# Reading a nanobody interface, one replacement at a time

The target is a protein from the Patescibacteria group with an SNase domain and an OB-fold nucleic acid-binding-like annotation. The sequence shown may be just one domain.

Target: MPKTKITEVIDGDTIKGPRKTFIRLAGVDAPEMGTKGGAAAKNELKDMVLGKTVSYTEDAISYGRIVGEVKLGSKSVNREMKKFVKKI

The site lies mainly on two helical stretches, with some nearby loop and strand residues. The binder is a 113-residue nanobody (VHH).

Starting design: DVQLQASGGGSVQAGGSLRLSCVASQNIDSFVVMGWYRQVPGSQRERVALIFKDGTIYAGSVEGRFTISRDNAKNSIYLQMNNLKPEDSAVYYCRAQDDGSYWGQGTQVTVSS

This is the structural model for those sequences.
Amino acid sequence: MPKTKITEVIDGDTIKGPRKTFIRLAGVDAPEMGTKGGAAAKNELKDMVLGKTVSYTEDAISYGRIVGEVKLGSKSVNREMKKFVKKI
Amino acid sequence: DVQLQASGGGSVQAGGSLRLSCVASQNIDSFVVMGWYRQVPGSQRERVALIFKDGTIYAGSVEGRFTISRDNAKNSIYLQMNNLKPEDSAVYYCRAQDDGSYWGQGTQVTVSS
Repeated sequence: MPKTKITEVIDGDTIKGPRKTFIRLAGVDAPEMGTKGGAAAKNELKDMVLGKTVSYTEDAISYGRIVGEVKLGSKSVNREMKKFVKKI
Repeated sequence: DVQLQASGGGSVQAGGSLRLSCVASQNIDSFVVMGWYRQVPGSQRERVALIFKDGTIYAGSVEGRFTISRDNAKNSIYLQMNNLKPEDSAVYYCRAQDDGSYWGQGTQVTVSS
């Protein structure tokens, strides 16, 4: 499973590694940026993964982004963010 | 400009209970989410319990033992921690989010076997 260090969190469902590697969290549909919910989702994802090395699947490529499952150790980032987003 | 003050930590024997409090410097109705996180030295901070307008999320390791609640009149949230285990020992942090993200100072919880 490929790994990357997360150098930037774009929004509540999109993260970035080096060399323009963008990953969209499959199954996570964060609120739009510019809303309080969108800001909260981005901040929660940032707290979870920024500066850390994650493993990910490459389920698809869409609009120049990898779409997949992201894990931090044994923790599914997608699952944790889906729970969070469902409540905001 | 948002200040959060956490309190209620302490030392207890395994099986015991503690209640943490977090007081905000403003009305908490405007926050999208508030909650509790914890950190053991040398480890990453982990999510413990969150409270939203219409629901809660708990870490699996605390579900059924911990209860988060809110008192808007006192601008506060609480974490009732029952049946405490040594692995619950950590510094506990209160957090609130709106457009920004705000953290309180930690309060130490120590559970002895």

Numbering is sequential along each chain, with no antibody scheme applied. All structures and binding outcomes here come from computation rather than measurement.

## Design 1: S101D

Problem: Does S101D, in the binder's CDR3, hurt predicted binding?

Solution: No, it helps. Ser101 and Asp101 both rest against the target's Asn43. Aspartate may suit that polar neighbour better, though the unchanged contact does not explain the gain. S101D is carried forward in the best design so far.

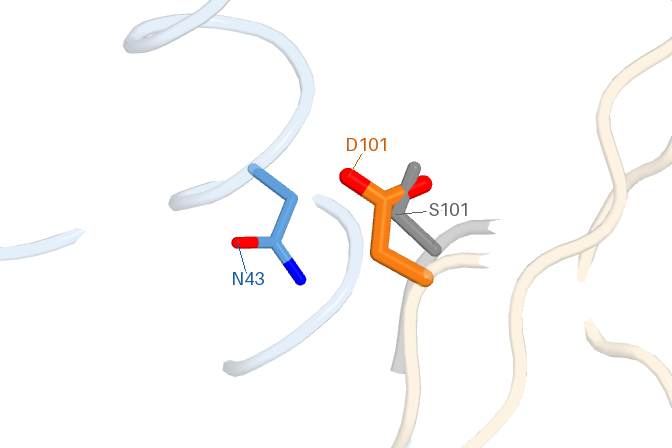
S101D near the target's Asn43, with the old side chain gray, the new one orange and target residues blue. Only one of the repeated predictions is pictured each time, with dashes for its possible hydrogen bonds; the discussion ignores those that don't recur across predictions.

## Design 2: R95L

Problem: Is R95L, in CDR3, an upgrade over the best design so far?

Solution: No, it is a large predicted downgrade. The binder's Arg95 forms a salt bridge with the target's Glu44 and a hydrogen bond to the backbone of its Asn43. Leucine's side chain can do neither, which probably explains why no reliable binding arrangement emerges.

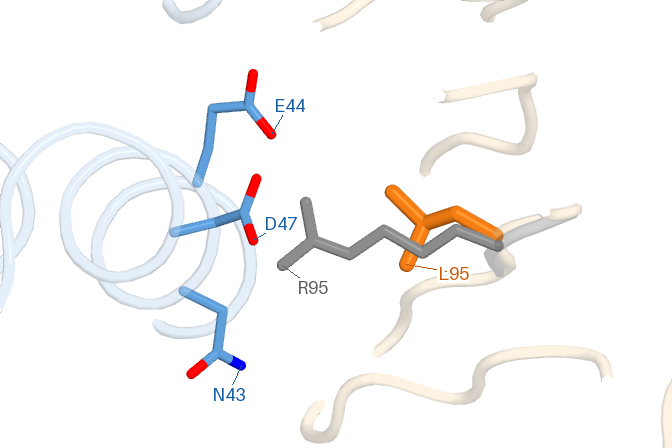
R95L overlaid on the earlier pose, with the target's Asn43, Glu44 and Asp47.

## Design 3: F52Q

Problem: Is the CDR2 variant F52Q a stronger binder?

Solution: No, it is predicted to be far weaker. The binder's Phe52 lies against the target's Phe84, Lys87 and Ile88. With glutamine, the complex cannot be modelled confidently. A polar amide is probably a poor partner for this largely hydrophobic patch.

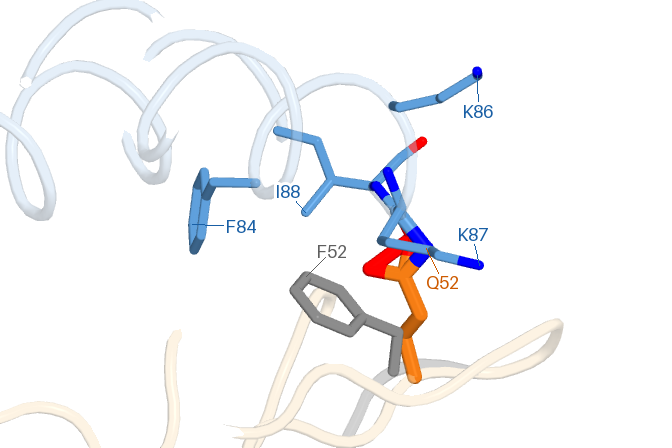
F52Q with the target's Phe84, Lys86, Lys87 and Ile88.

## Design 4: R95N

Problem: For binding, is R95N an upgrade or a downgrade?

Solution: A steep predicted downgrade, with no dependable placement on the target. Asparagine can donate hydrogen bonds, but it is short and neutral, so it cannot reproduce arginine's salt bridge to the target's Glu44. Polarity alone seems insufficient.

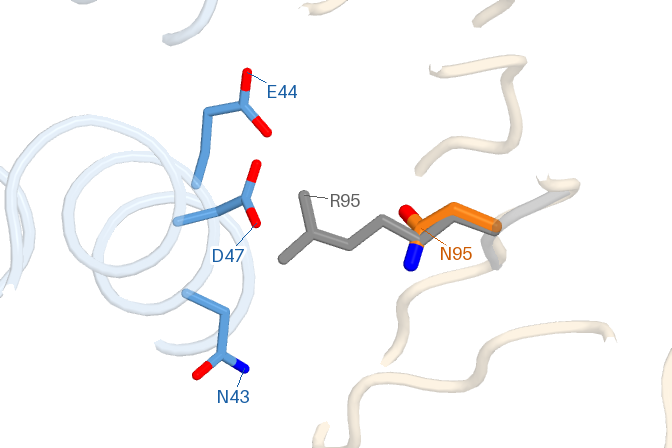
R95N overlaid on the earlier pose, beside the target's Asn43, Glu44 and Asp47.

## Design 5: R95H

Problem: What is the verdict on R95H?

Solution: Unfavourable: predicted binding is much weaker, and the arrangement is uncertain. Histidine is shorter than arginine and mostly uncharged at neutral pH. Engaging the target's Glu44 and Asn43 backbone together plausibly takes both reach and charge.

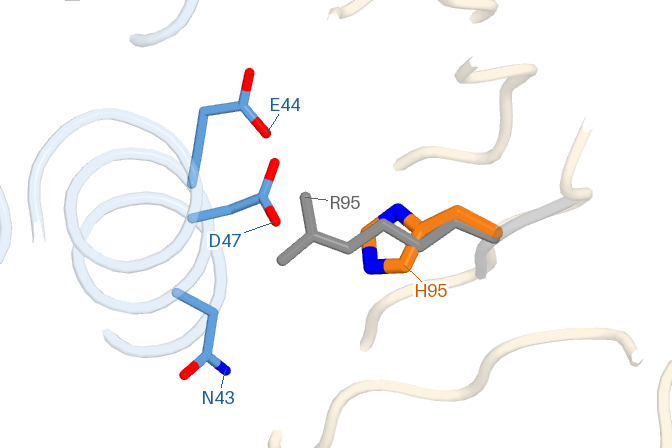
R95H superposed on the earlier pose, near the target's Asn43, Glu44 and Asp47.

## Design 6: F52Y

Problem: Does F52Y harm predicted binding?

Solution: Yes, severely. Tyrosine keeps the ring that meets the target's Phe84, Lys87 and Ile88, yet the binder finds no convincing fit. The added hydroxyl may crowd the patch or be buried without a hydrogen-bond partner.

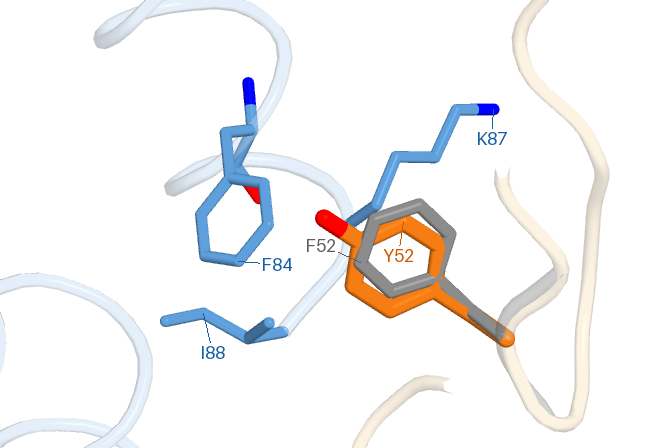
F52Y overlaid on the earlier pose, with the target's Phe84, Lys87 and Ile88.

## Design 7: I57N

Problem: Does I57N, in CDR2, improve on the best design so far?

Solution: No, it is a large step down in predicted binding. The binder's Ile57 leans on the target's Lys83 and Lys87, while Asn57 yields no trustworthy complex. Lysine has a long hydrocarbon stem beneath its charge, and isoleucine probably covers those stems better than a small amide does.

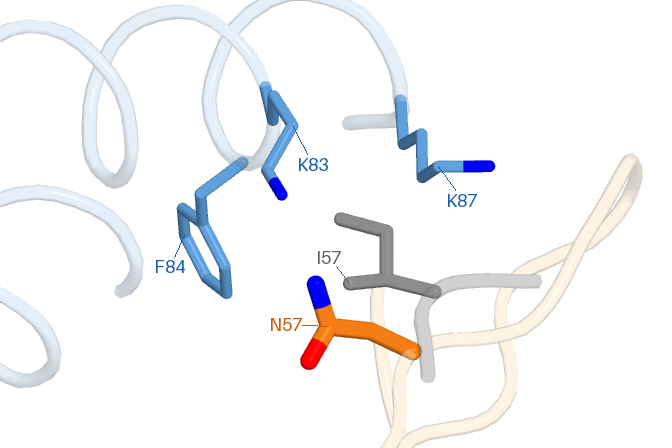
I57N with the target's Lys83, Phe84 and Lys87.

## Design 8: V33I

Problem: Does V33I, in CDR1, make a stronger binder?

Solution: No, a much weaker one by prediction. The binder's Val33 touches the target's Phe84. Isoleucine adds only one carbon, yet the binder can no longer be placed reliably. The chemistry is similar, so a shortage of room is a plausible cause.

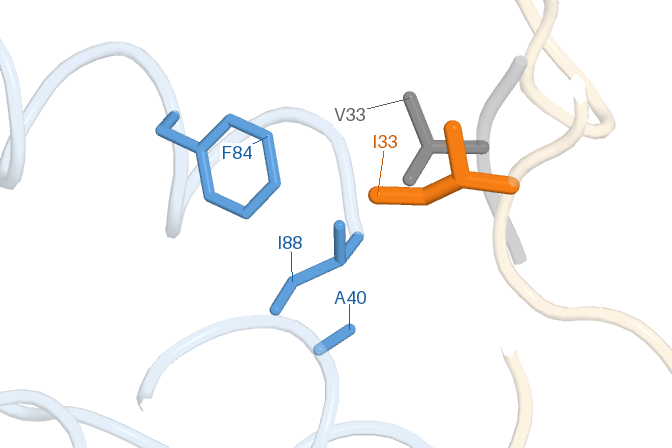
V33I with the target's Ala40, Phe84 and Ile88.

## Design 9: Q97T

Problem: Is Q97T, in CDR3, an upgrade or a downgrade?

Solution: A large predicted downgrade. The binder's Gln97 sits against the target's Ala40 and hydrogen-bonds to its backbone, whereas Thr97 only grazes the target's Ala39 and Asn43. Threonine seems too short for the job. Elsewhere, the binder's Arg95 takes over from its Arg45 in a salt bridge with the target's Asp47, and the binder's Asp98 loses contact with the target's Lys36.

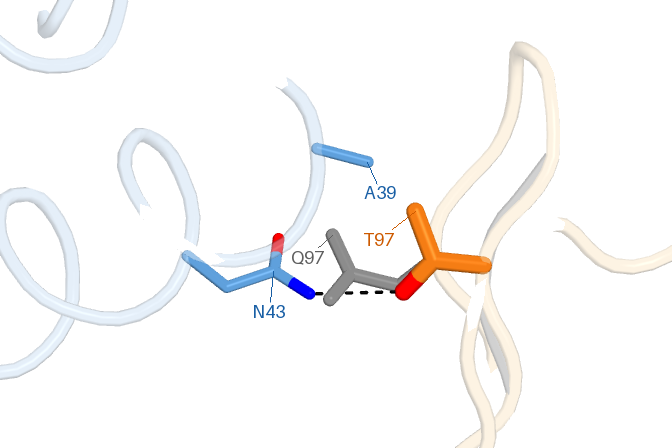
Q97T with the old binder overlaid on the new pose, near the target's Ala39 and Asn43.

## Design 10: Q97W

Problem: What is the verdict on Q97W?

Solution: Strongly unfavourable for predicted binding. Glutamine's contacts with the target's Ala40 give way to an unresolved arrangement. If threonine is too short, tryptophan is probably too bulky to lie this close to the helix.

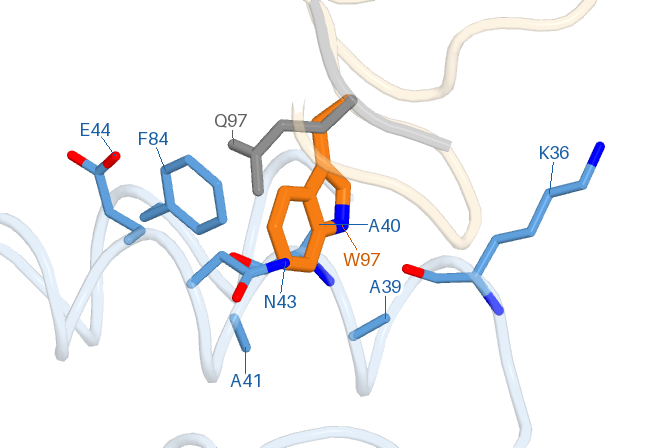
Q97W overlaid on the earlier pose, with target residues including Ala39, Ala40, Asn43 and Glu44.

## Design 11: F52L

Problem: Does F52L hurt predicted binding?

Solution: Yes, binding suffers, though less than with glutamine or tyrosine. Like phenylalanine, leucine contacts the target's Phe84, Lys87 and Ile88. The binder's Lys53, Asp54 and Thr56 gain backbone hydrogen bonds with the target's Lys87.

However, three framework contacts disappear: binder Tyr37 to target Glu44, binder Gln44 to target Lys52, and binder Arg45 to target Asp47. The smaller hydrophobe may let CDR2 settle closer at the framework's expense.

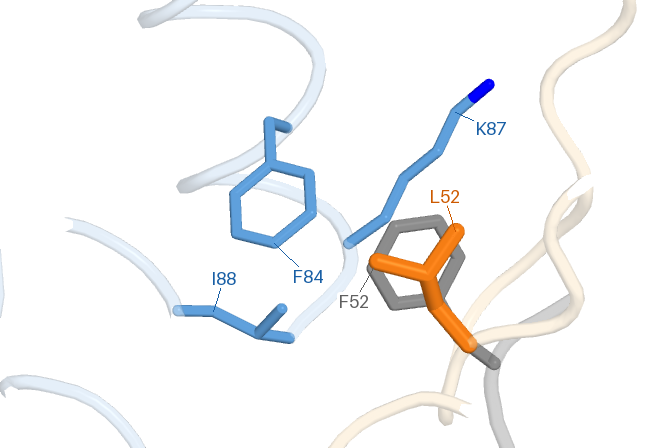
F52L with the target's Phe84, Lys87 and Ile88.

## Design 12: D98V

Problem: Is D98V, in CDR3, an upgrade over the best design so far?

Solution: No, predicted binding falls sharply. The binder's Asp98 rests on the target's Lys36, and valine leaves the complex poorly defined. No salt bridge is seen for Asp98, but its negative charge may still suit the lysine, or it may help shape the loop.

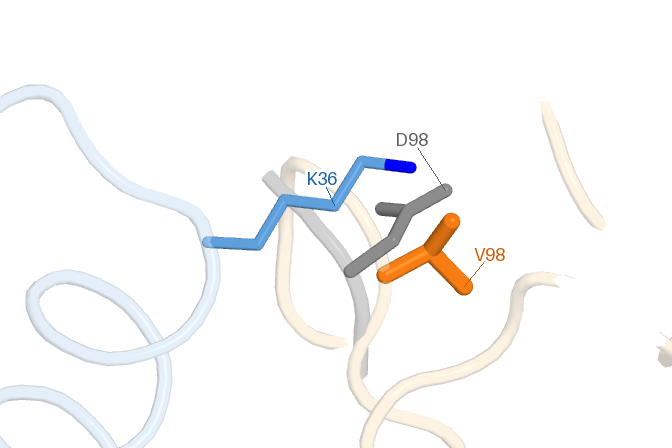
D98V overlaid on the earlier pose, beside the target's Lys36.

## Design 13: D98K

Problem: Is the D98K variant a stronger binder?

Solution: No, it is predicted to be much weaker, with no credible docking. The replacement could bring a positive charge close to the target's Lys36. Since neutral valine also fares badly, losing aspartate may matter more than any repulsion.

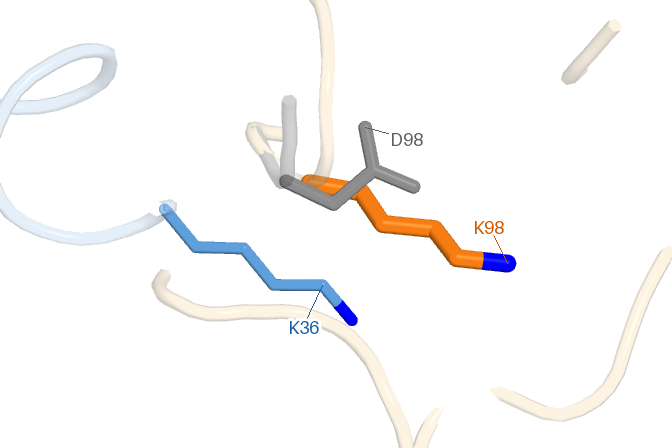
D98K superposed on the earlier pose, near the target's Lys36.

## Design 14: D99W

Problem: For binding, is D99W, in CDR3, an upgrade or a downgrade?

Solution: A predicted upgrade. The binder's Asp99 touches only the target's Lys36. Trp99 keeps that contact and spreads onto the target's Gly34 and Thr35. A broad, flat ring probably suits this loop because glycine leaves the backbone exposed. The best design so far now carries D99W/S101D.

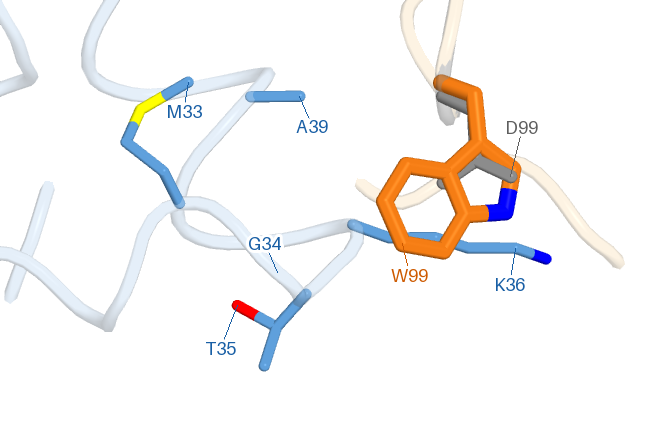
D99W with the target's Met33, Gly34, Thr35, Lys36 and Ala39.

## Design 15: R95L

Problem: What is the verdict on R95L with the binder's Trp99 present?

Solution: Unfavourable, with far weaker predicted binding and again no reliable fit. Arginine's bonds to the target's Glu44 and Asn43 backbone are given up, and the extra loop contact apparently cannot compensate.

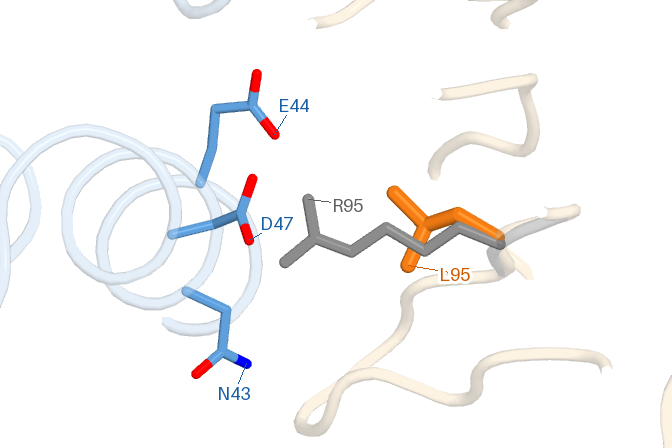
R95L laid onto the earlier pose, with the target's Asn43, Glu44 and Asp47.

## Design 16: W99Y

Problem: Does W99Y hurt predicted binding?

Solution: No, it is essentially neutral. Tyrosine keeps tryptophan's contacts with the target's Thr35 and Lys36 but misses its Gly34. The binder's Val32 leaves the target's Ala40 and Ile88, and the binder's Arg47 nears the like-charged target Lys83, at no evident net cost. Either aromatic ring seems to serve. The best design so far keeps Trp99.

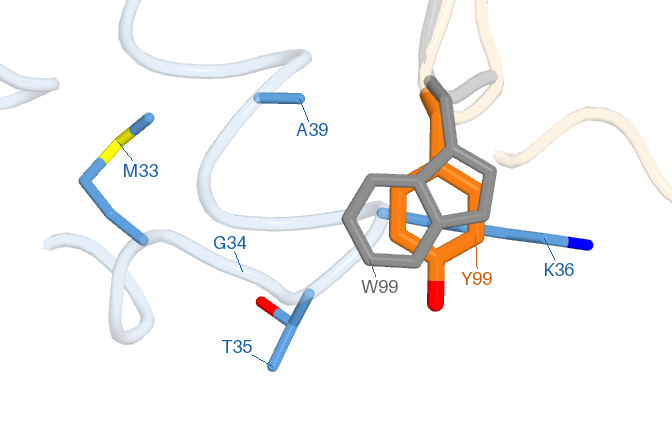
W99Y with the target's Met33, Gly34, Thr35, Lys36 and Ala39.

## Design 17: D101I

Problem: Is D101I an upgrade over the best design so far?

Solution: No, it is a large predicted downgrade. Isoleucine, like aspartate, touches the target's Asn43, but contacts shift elsewhere. The binder's Ile57, Arg95 and Gln97 gain contacts with the target's Phe84, Asp47 and Asn43, respectively. Its Val33, Tyr37 and Gln44 lose theirs with the target's Phe84, Glu44 and Lys52. A branched hydrophobe beside a polar amide may unsettle the fit more than serine or aspartate does.

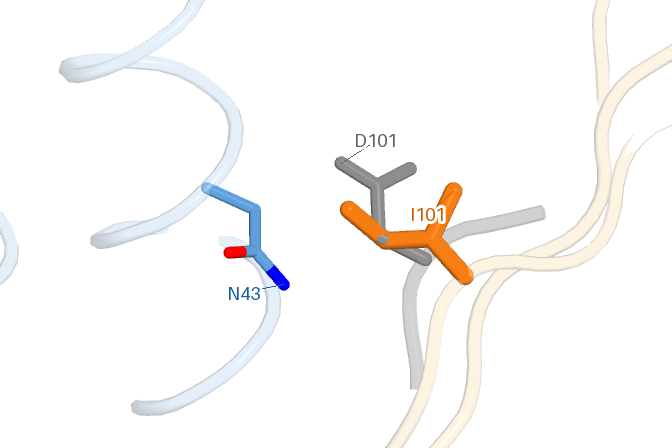
D101I beside the target's Asn43.

## The resulting design

The best design overall is design 14, D99W/S101D. It is predicted to bind far better than the start, with a confidently modelled interface.

Final design: DVQLQASGGGSVQAGGSLRLSCVASQNIDSFVVMGWYRQVPGSQRERVALIFKDGTIYAGSVEGRFTISRDNAKNSIYLQMNNLKPEDSAVYYCRAQDWGDYWGQGTQVTVSS

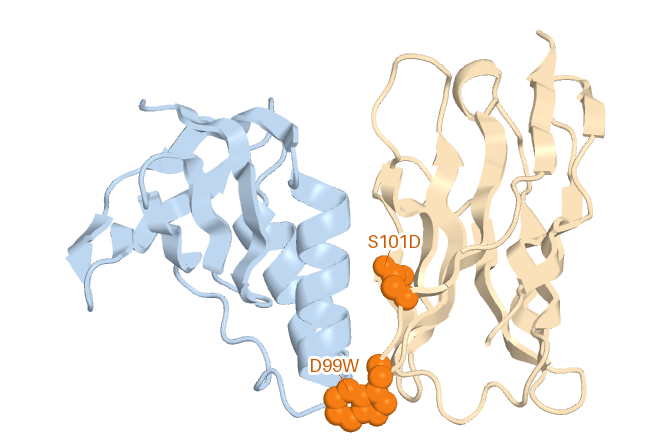
The final complex, with the target pale blue, the binder pale orange and side chains that differ from the start as orange spheres.

## What this target wants from a binder

Along the target's Ala40 to Glu44 stretch, the predictions favour polar side chains on the binder: long, positive Arg95, slender Gln97 and acidic Asp101. Around the target's Phe84, Lys87 and Ile88, they favour closely fitted hydrophobes: the binder's Val33, Phe52 and Ile57. At the target's Gly34 to Lys36, they favour Asp98 on the binder, beside tryptophan or tyrosine at 99.

The modelled framework also contributes, although no replacement tests it. The binder's Tyr37 and Arg47 engage the target's Glu44, with Arg47 also reaching the target's Glu80, and the binder's Arg45 pairs with the target's Asp47.

The predictions argue against removing the binder's charges at 95 or 98, adding polarity at 52 or 57, enlarging 33, making 97 short or bulky, and making 101 hydrophobic. Even conservative replacements such as V33I and F52Y can be costly on this surface.